Sequence edits in a nanobody designed against a DUF4399 protein

The target is a bacterial DUF4399 domain-containing protein: MAACSGEPAARAVILQPADGDTLGTEVRVVLGAEGVEVVAADGQRVAGRGHHHLFIDTDPTPPGAPIPAGVPGIVHLGTGVGEWTASGLAPGEHRIIAVLAYGDHTPMEGVATDTVRVVVR

The starting nanobody, numbered sequentially along the chain like the target, is: QVQLVESGGGLVQSGDSLRLSCTASGRFSSNFPNGWYRQAPGKRRELVADILVDGSTIYADSVKGRFTISRDNTKDTVYLQMNSLKPEDTAVYYCNAIDVVDQDVYWGKGTQVTVSS

Folding the sequences together gives this model.
Amino acid sequence: MAACSGEPAARAVILQPADGDTLGTEVRVVLGAEGVEVVAADGQRVAGRGHHHLFIDTDPTPPGAPIPAGVPGIVHLGTGVGEWTASGLAPGEHRIIAVLAYGDHTPMEGVATDTVRVVVR
Amino acid sequence: QVQLVESGGGLVQSGDSLRLSCTASGRFSSNFPNGWYRQAPGKRRELVADILVDGSTIYADSVKGRFTISRDNTKDTVYLQMNSLKPEDTAVYYCNAIDVVDQDVYWGKGTQVTVSS
Repeated sequence: MAACSGEPAARAVILQPADGDTLGTEVRVVLGAEGVEVVAADGQRVAGRGHHHLFIDTDPTPPGAPIPAGVPGIVHLGTGVGEWTASGLAPGEHRIIAVLAYGDHTPMEGVATDTVRVVVR
Repeated sequence: QVQLVESGGGLVQSGDSLRLSCTASGRFSSNFPNGWYRQAPGKRRELVADILVDGSTIYADSVKGRFTISRDNTKDTVYLQMNSLKPEDTAVYYCNAIDVVDQDVYWGKGTQVTVSS
């Protein structure tokens, strides 16, 4: 199905940082969600419930497969928190992508991702 | 709606101190941290200081040791104490607030800080 009409009712949101901001070496990420209840990961696929993941300088896992654990640049926020602070990002440009996933860590289909690009100094 | 009002900016000499205040009014979720940013003409907006919900702080390297962010939740106010000011600190300073419940980010209108040699 190629459903490109009408907006998704649901999406991941990066509330901080803003696209284009210059940041220090500690990068605080604040996340929201529209149309998704953010809950701790419980191994289940429940419509409308998920938790946050971040992809830093790497492409998001496509829907249909679980997001891998233990990979540099991939952050699991499995307790259902919406805030995370990166330390140790190299100076320069970075891309941060927020993805909502089901309790089994599979990206939620039909839920839009969000992307910001920032400069670390 | 949340409104943020900055105050305390002005023209000072190198080496002086200023204290900026940012007071929130209207409905505001207290579970979000507040931050200070600055923007000089022709430059990107730069994070100056951020204060997390647990009270821990993040600073730009250029201001560490000179600037201190603090928060008074009883007054819905965030402060930026700026010591040992330099001409490079000249900018419009903005505070922000984040409301995760409403998915909103609020910005003040800014206060000008000008540091002369």

All structures and effects here come from comparing computed predictions, and none is measured.

If p.Leu52Ser is applied to the starting binder, predicted binding goes up sharply. Leu52, in CDR2, rests against target Arg28. Serine keeps that contact and adds a hydrogen bond to target Glu83, so a small polar group probably suits this charged patch better than a branched hydrocarbon. This mutant becomes the reference, the design on which edits are made and judged until a better one replaces it.

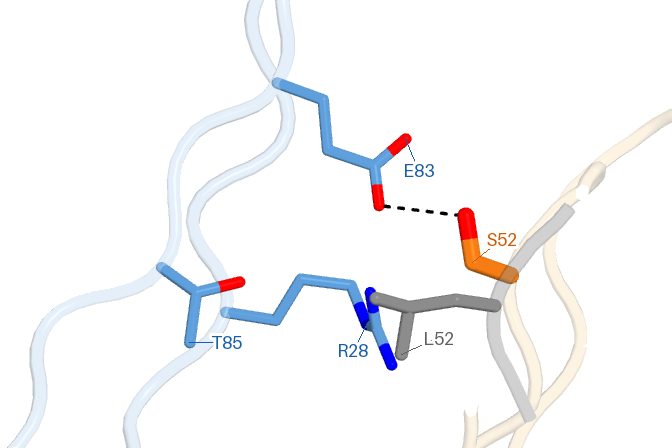
The p.Leu52Ser site with target Arg28, Glu83 and Thr85, showing the old side chain in gray, the new in orange and target residues in blue. Here and below, any dashes link polar atoms that lie close in one sampled model; a bond that most other predictions lack is treated as absent in the text.

The p.Val100Ala variant of the binder loses predicted affinity. Val100, in CDR3, only grazes target Leu15 and Val30, and alanine no longer reaches Val30. The bond from binder Ser52 to target Glu83 also disappears. Even light hydrophobic cover may be useful here, and valine stays.

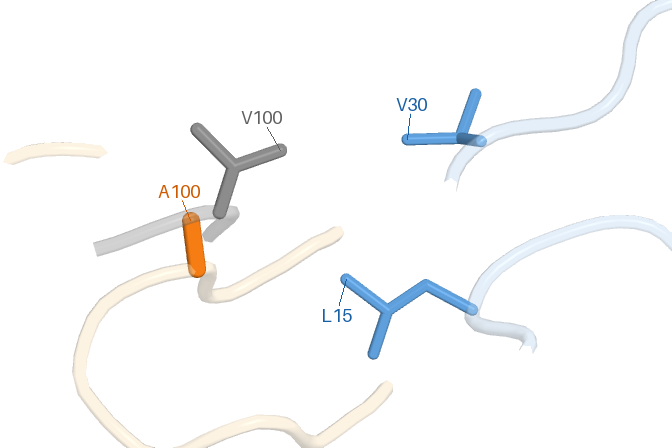
The p.Val100Ala site with target Leu15 and Val30.

The edit p.Phe28Leu appears inconsequential for modelled binding. Neither side chain at this CDR1 position holds a steady contact with the target, so the swap has little to act on. The reference is unchanged.

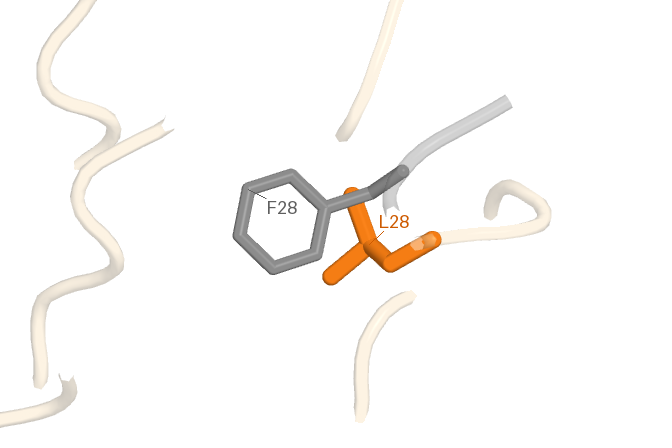
The p.Phe28Leu site, with no target residue near enough to draw.

The way I see it, p.Gln103Ala + p.Asp104Lys is a gain for predicted binding. In CDR3, Gln103 lies against target Gly32 and hydrogen bonds to the backbone of target Ala33, whereas alanine settles on target Val13. Binder residue 104 only brushes target Leu15, before and after. Meanwhile, target Gln16 gains a hydrogen bond from binder Asn34 and loses its packing with binder Ile98. Trading an acid for a base may suit this acidic target, though I cannot separate the two edits. Both enter the reference.

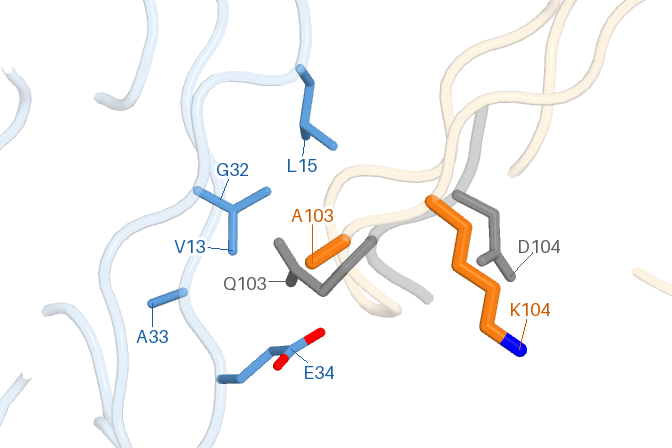
The p.Gln103Ala + p.Asp104Lys sites with target Val13, Leu15, Gly32 and Ala33.

If p.Asp50Lys + p.Ile58Gln is made, the binder is expected to bind the target far worse. In the reference, CDR2 Asp50 forms a salt bridge with target Arg28 and a hydrogen bond with target Gln16, while binder Ile58 leans on target Glu26 and Arg28. The mutant cannot be placed reliably, so its contacts are unknown. I suspect that lysine repels the arginine and glutamine weakens the neighbouring packing. Neither edit is kept.

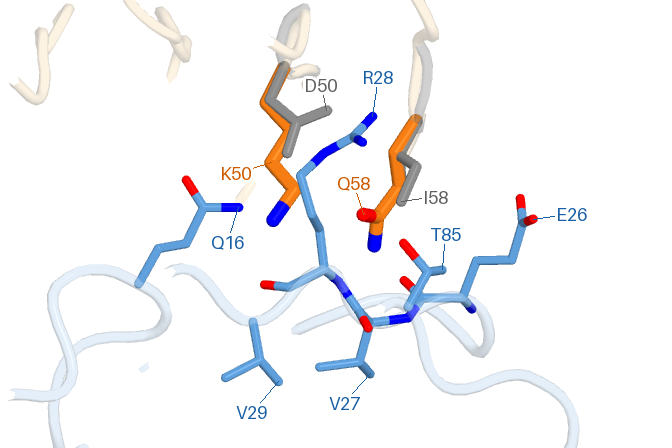
The p.Asp50Lys + p.Ile58Gln mutant laid onto the reference pose, with target Gln16, Glu26 and Arg28.

If p.Pro33Tyr + p.Ile98Val is applied, computed binding goes up. Pro33, in CDR1, has no stable target contact in the reference, but tyrosine spreads across target Arg28, Val30 and Glu83 and hydrogen bonds to that glutamate. In CDR3, Val98 keeps isoleucine's packing with target Leu15 and gives up that with Val30. Binder Asp61 gains a hydrogen bond to target Thr25, while binder Asn34 and Ala103 lose their holds on target Gln16 and Val13, respectively. The ring looks like the main contributor, although neither edit is tested alone. Both are carried forward.

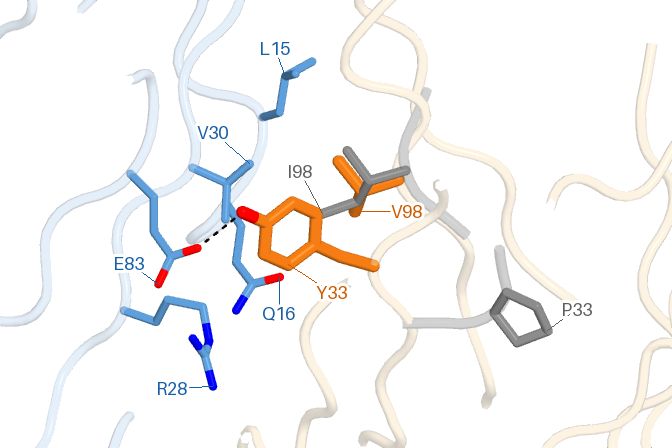
The p.Pro33Tyr + p.Ile98Val sites with target Leu15, Arg28, Val30 and Glu83.

The p.Ser52Leu + p.Ile58Lys variant loses a great deal of predicted affinity. By now binder Ser52 only skims target Arg28 and Glu83, while binder Ile58 still sits on target Glu26 and Arg28. No trustworthy arrangement emerges for the mutant. Leucine has already fared worse at position 52, and lysine would bring positive charge beside the arginine, so both may contribute. The reference stands.

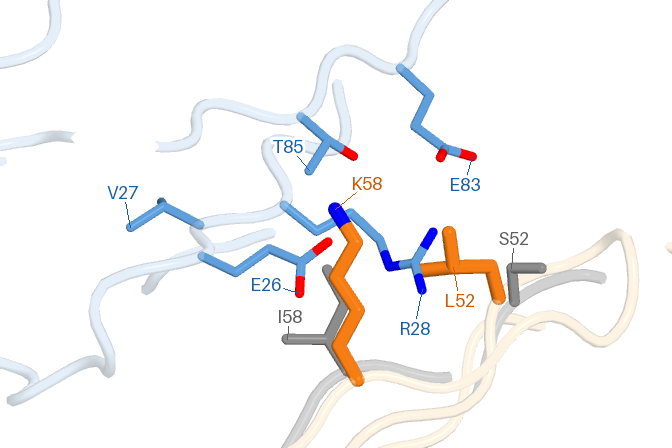
The p.Ser52Leu + p.Ile58Lys mutant laid onto the reference pose, with target Glu26, Arg28 and Glu83.

The pair p.Thr57Leu + p.Asp99Leu appears to matter little for predicted binding. CDR2 residue 57 stays at the fringe of target Arg28, and CDR3 residue 99 at the fringe of target Leu15. Neither leucine packs firmly, which probably explains why the added hydrophobic surface earns nothing. Both edits are dropped.

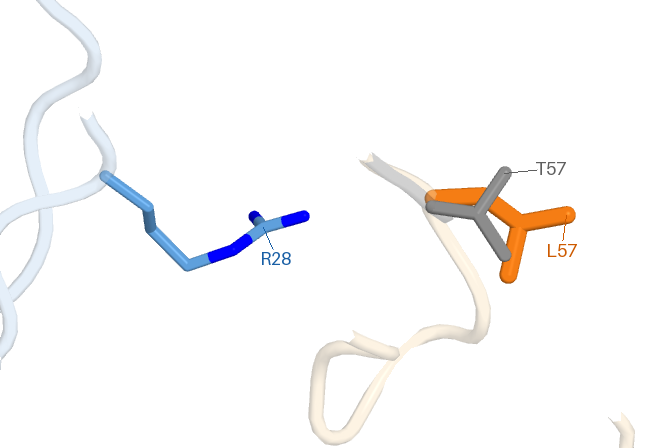
The p.Thr57Leu site with target Arg28.

As I read it, p.Phe32Val + p.Asp54Ser is a non-event for modelled binding. These positions, in CDR1 and CDR2, have no lasting contact with the target in either design. Removing a ring and a charge outside the interface seems to be tolerated, and the reference stays as it is.

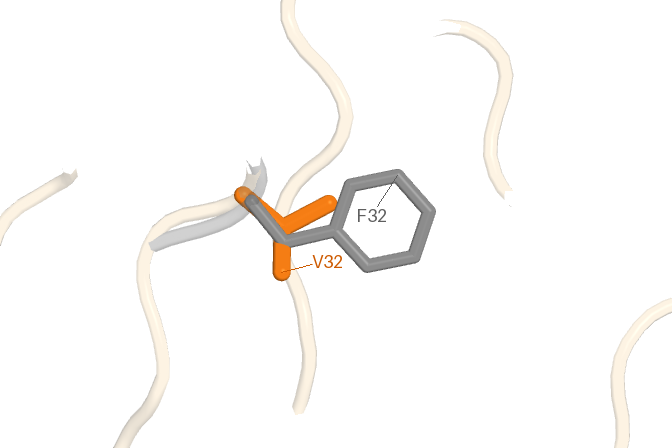
The p.Phe32Val site, with no target residue near enough to draw.

If p.Tyr33Ala + p.Asp50Tyr is made, the binder is predicted to bind much worse. The edits remove the ring that covers target Arg28, Val30 and Glu83, together with the carboxylate that engages target Arg28 and Gln16. The mutant's position is too uncertain to read new contacts, but stripping the arginine of both partners is a plausible cause. Neither edit is adopted.

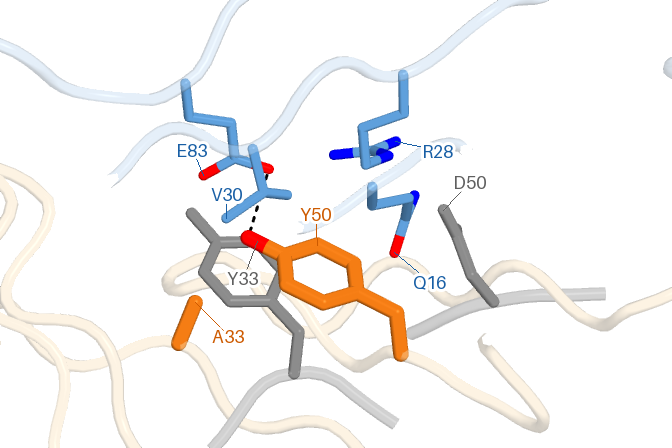
The p.Tyr33Ala + p.Asp50Tyr sites with target Gln16, Arg28, Val30 and Glu83.

If p.Thr57Asp + p.Ile58Gln is applied, predicted binding goes down steeply. Binder residue 57 remains in glancing contact with target Arg28. At binder position 58, glutamine still meets Arg28 but loses isoleucine's packing with target Glu26. A nonpolar side chain may fit better against the aliphatic stems of these charged residues, though the visible change is modest for so large a loss and the aspartate may share the blame. The mutant is set aside.

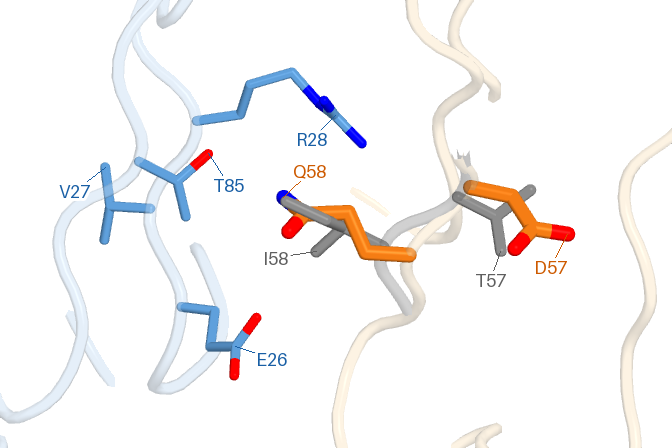
The p.Thr57Asp + p.Ile58Gln sites with target Glu26, Val27, Arg28 and Thr85.

The p.Ala103Tyr variant loses affinity in the prediction. Binder Ala103 lightly touches target Leu15, Gly32, Ala33 and Glu34, and tyrosine packs properly against all but the glutamate. Binder Ser52 also regains its bond to target Glu83, but binder Val100, which is seated on target Leu15 in the reference, loses that packing. The ring may therefore gain its contacts at a neighbour's expense. Alanine stays.

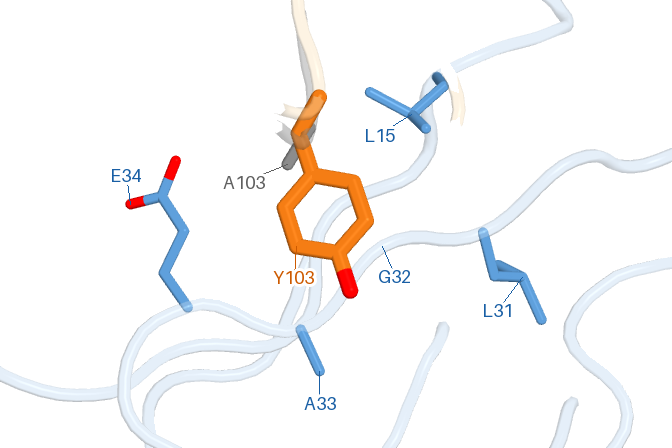
The p.Ala103Tyr site with target Leu15, Gly32, Ala33 and Glu34.

The edit p.Lys104Tyr appears severely detrimental to predicted binding. Binder Lys104 makes only a marginal contact with target Leu15, and the mutant has no dependable placement, so the contacts do not explain the loss. An effect on overall charge or on the shape of CDR3 is possible. Lysine is retained.

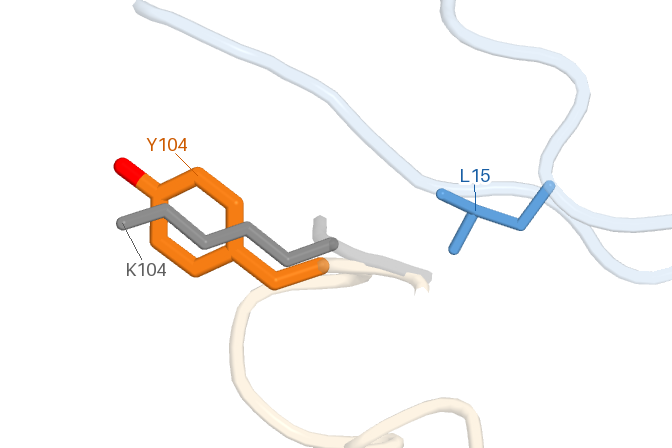
The p.Lys104Tyr mutant laid onto the reference pose, with target Leu15.

To my eye, p.Ile58Val + p.Val98Pro is a loss for computed binding. Valine at binder position 58 preserves the packing with target Glu26 and Arg28. Proline at 98 trades firm contact with target Leu15 for faint ones with Leu15, Gln16 and Val30, and the return of the bond from binder Ser52 to target Glu83 does not compensate. I suspect the proline, which also constrains the backbone, but it is not tested alone. The reference holds.

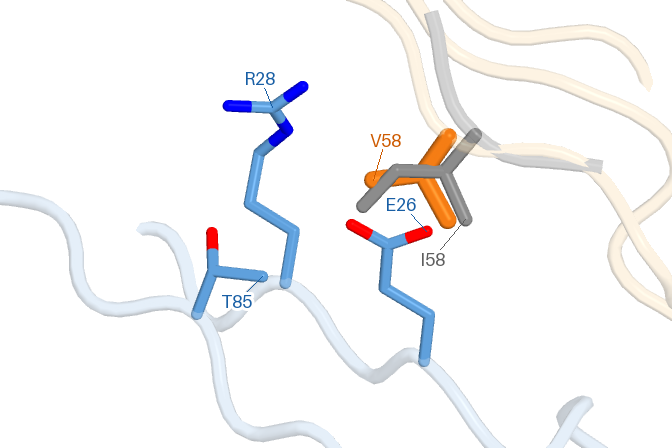
The p.Ile58Val site with target Glu26, Arg28 and Thr85.

If p.Ser56Glu + p.Val100Ile is made, the binder is expected to bind about equally well. CDR2 Ser56 has both a backbone and a side-chain hydrogen bond to target Arg28. Glutamate keeps only the backbone bond and forms no salt bridge, despite its charge. At binder position 100, isoleucine loosely touches target Leu15 and Val30, where valine packs against Leu15. Both changes seem tolerable, but neither is taken up.

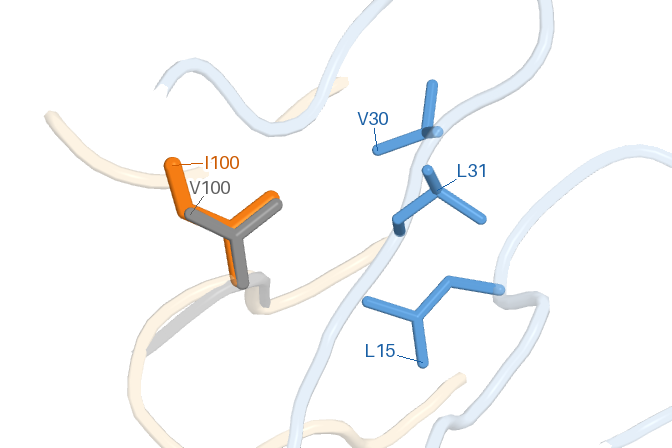
The p.Val100Ile site with target Leu15, Val30 and Leu31.

If p.Tyr33Arg + p.Val100Pro is applied, modelled binding falls a long way. In the reference, binder Tyr33 covers target Arg28, Val30 and Glu83, and binder Val100 meets target Leu15. The mutant yields no reliable complex. The new arginine could be repelled by target Arg28 despite the nearby glutamate, and proline could distort CDR3. Both edits are discarded.

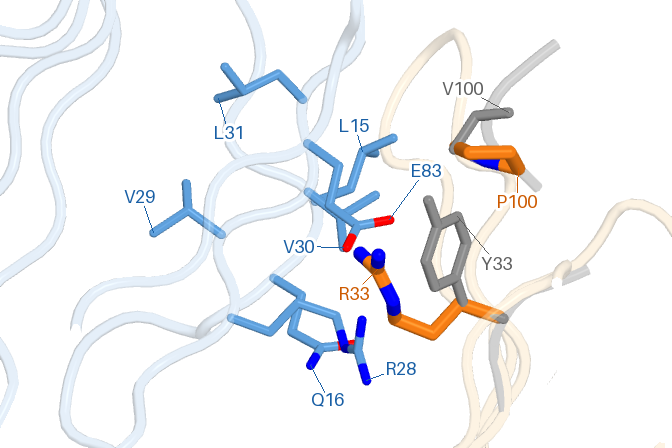
The p.Tyr33Arg + p.Val100Pro mutant laid onto the reference pose, with target Leu15, Arg28, Val30 and Glu83.

The p.Asp99Glu + p.Ala103Leu variant roughly keeps its predicted affinity. Either acid at binder position 99 just reaches target Leu15. Leucine at 103 turns alanine's light contacts with target Leu15, Gly32, Ala33 and Glu34 into real packing, yet, as with tyrosine, more contact here brings no improvement. The reference remains in place.

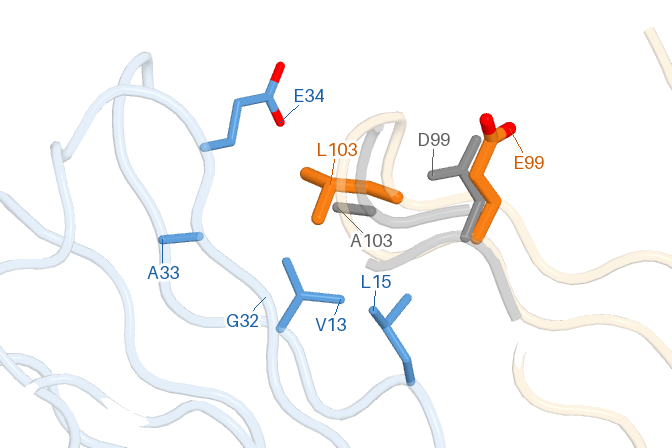
The p.Asp99Glu + p.Ala103Leu sites with target Leu15, Gly32, Ala33 and Glu34.

The pair p.Thr57Ile + p.Lys104Thr appears detrimental to computed binding. Binder residues 57 and 104 still only graze target Arg28 and Leu15, respectively, so the contacts offer no explanation. Because leucine is tolerated at 57 and tyrosine alone is costly at 104, I lean toward the lost lysine as the cause. Neither edit is kept.

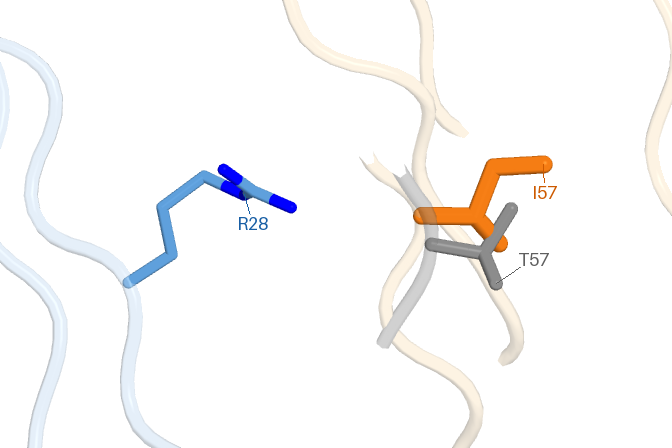
The p.Thr57Ile site with target Arg28.

The best design overall carries p.Pro33Tyr + p.Leu52Ser + p.Ile98Val + p.Gln103Ala + p.Asp104Lys and is predicted to bind far better than the start. Its sequence is: QVQLVESGGGLVQSGDSLRLSCTASGRFSSNFYNGWYRQAPGKRRELVADISVDGSTIYADSVKGRFTISRDNTKDTVYLQMNSLKPEDTAVYYCNAVDVVDAKVYWGKGTQVTVSS

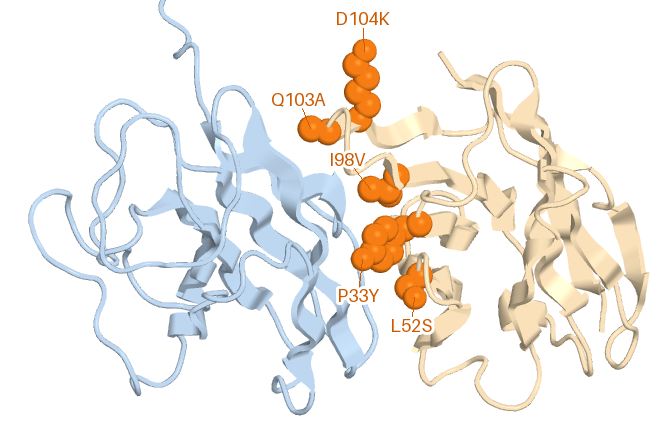
The whole final complex, with the target in pale blue, the binder in pale orange and side chains that differ from the start as orange spheres.

The predictions favor a binder that surrounds target Arg28 with complementary side chains. That means an aspartate at 50 for the salt bridge, a tyrosine at 33 that also reaches target Val30 and Glu83, and a branched hydrophobe at 58 that extends to target Glu26. Serine is preferred to leucine at 52, although its hydrogen bond comes and goes, and binder Ser56 adds hydrogen bonds to the arginine. Target Leu15 is the other focus, covered by compact valines at binder positions 98, 100 and 105. Nearby, alanine suffices at 103, and lysine is favored at 104 despite making little contact.

The framework contributes too, though no edit tests it. Binder Arg44 to Leu47 run along target Gly20 to Leu23, with backbone hydrogen bonds to target Thr22 and a salt bridge from binder Arg45 to target Asp21, while binder Asp61 bonds to target Thr25.

The predictions disfavor positive charge at binder positions 33, 50 and 58, glutamine at 58, and proline at 98 or 100, all on the evidence of paired edits. Single edits argue more directly against alanine at 100 and tyrosine at 103 or 104. Added hydrophobic bulk at the rim, at 57, 99 or 103, brings no predicted gain.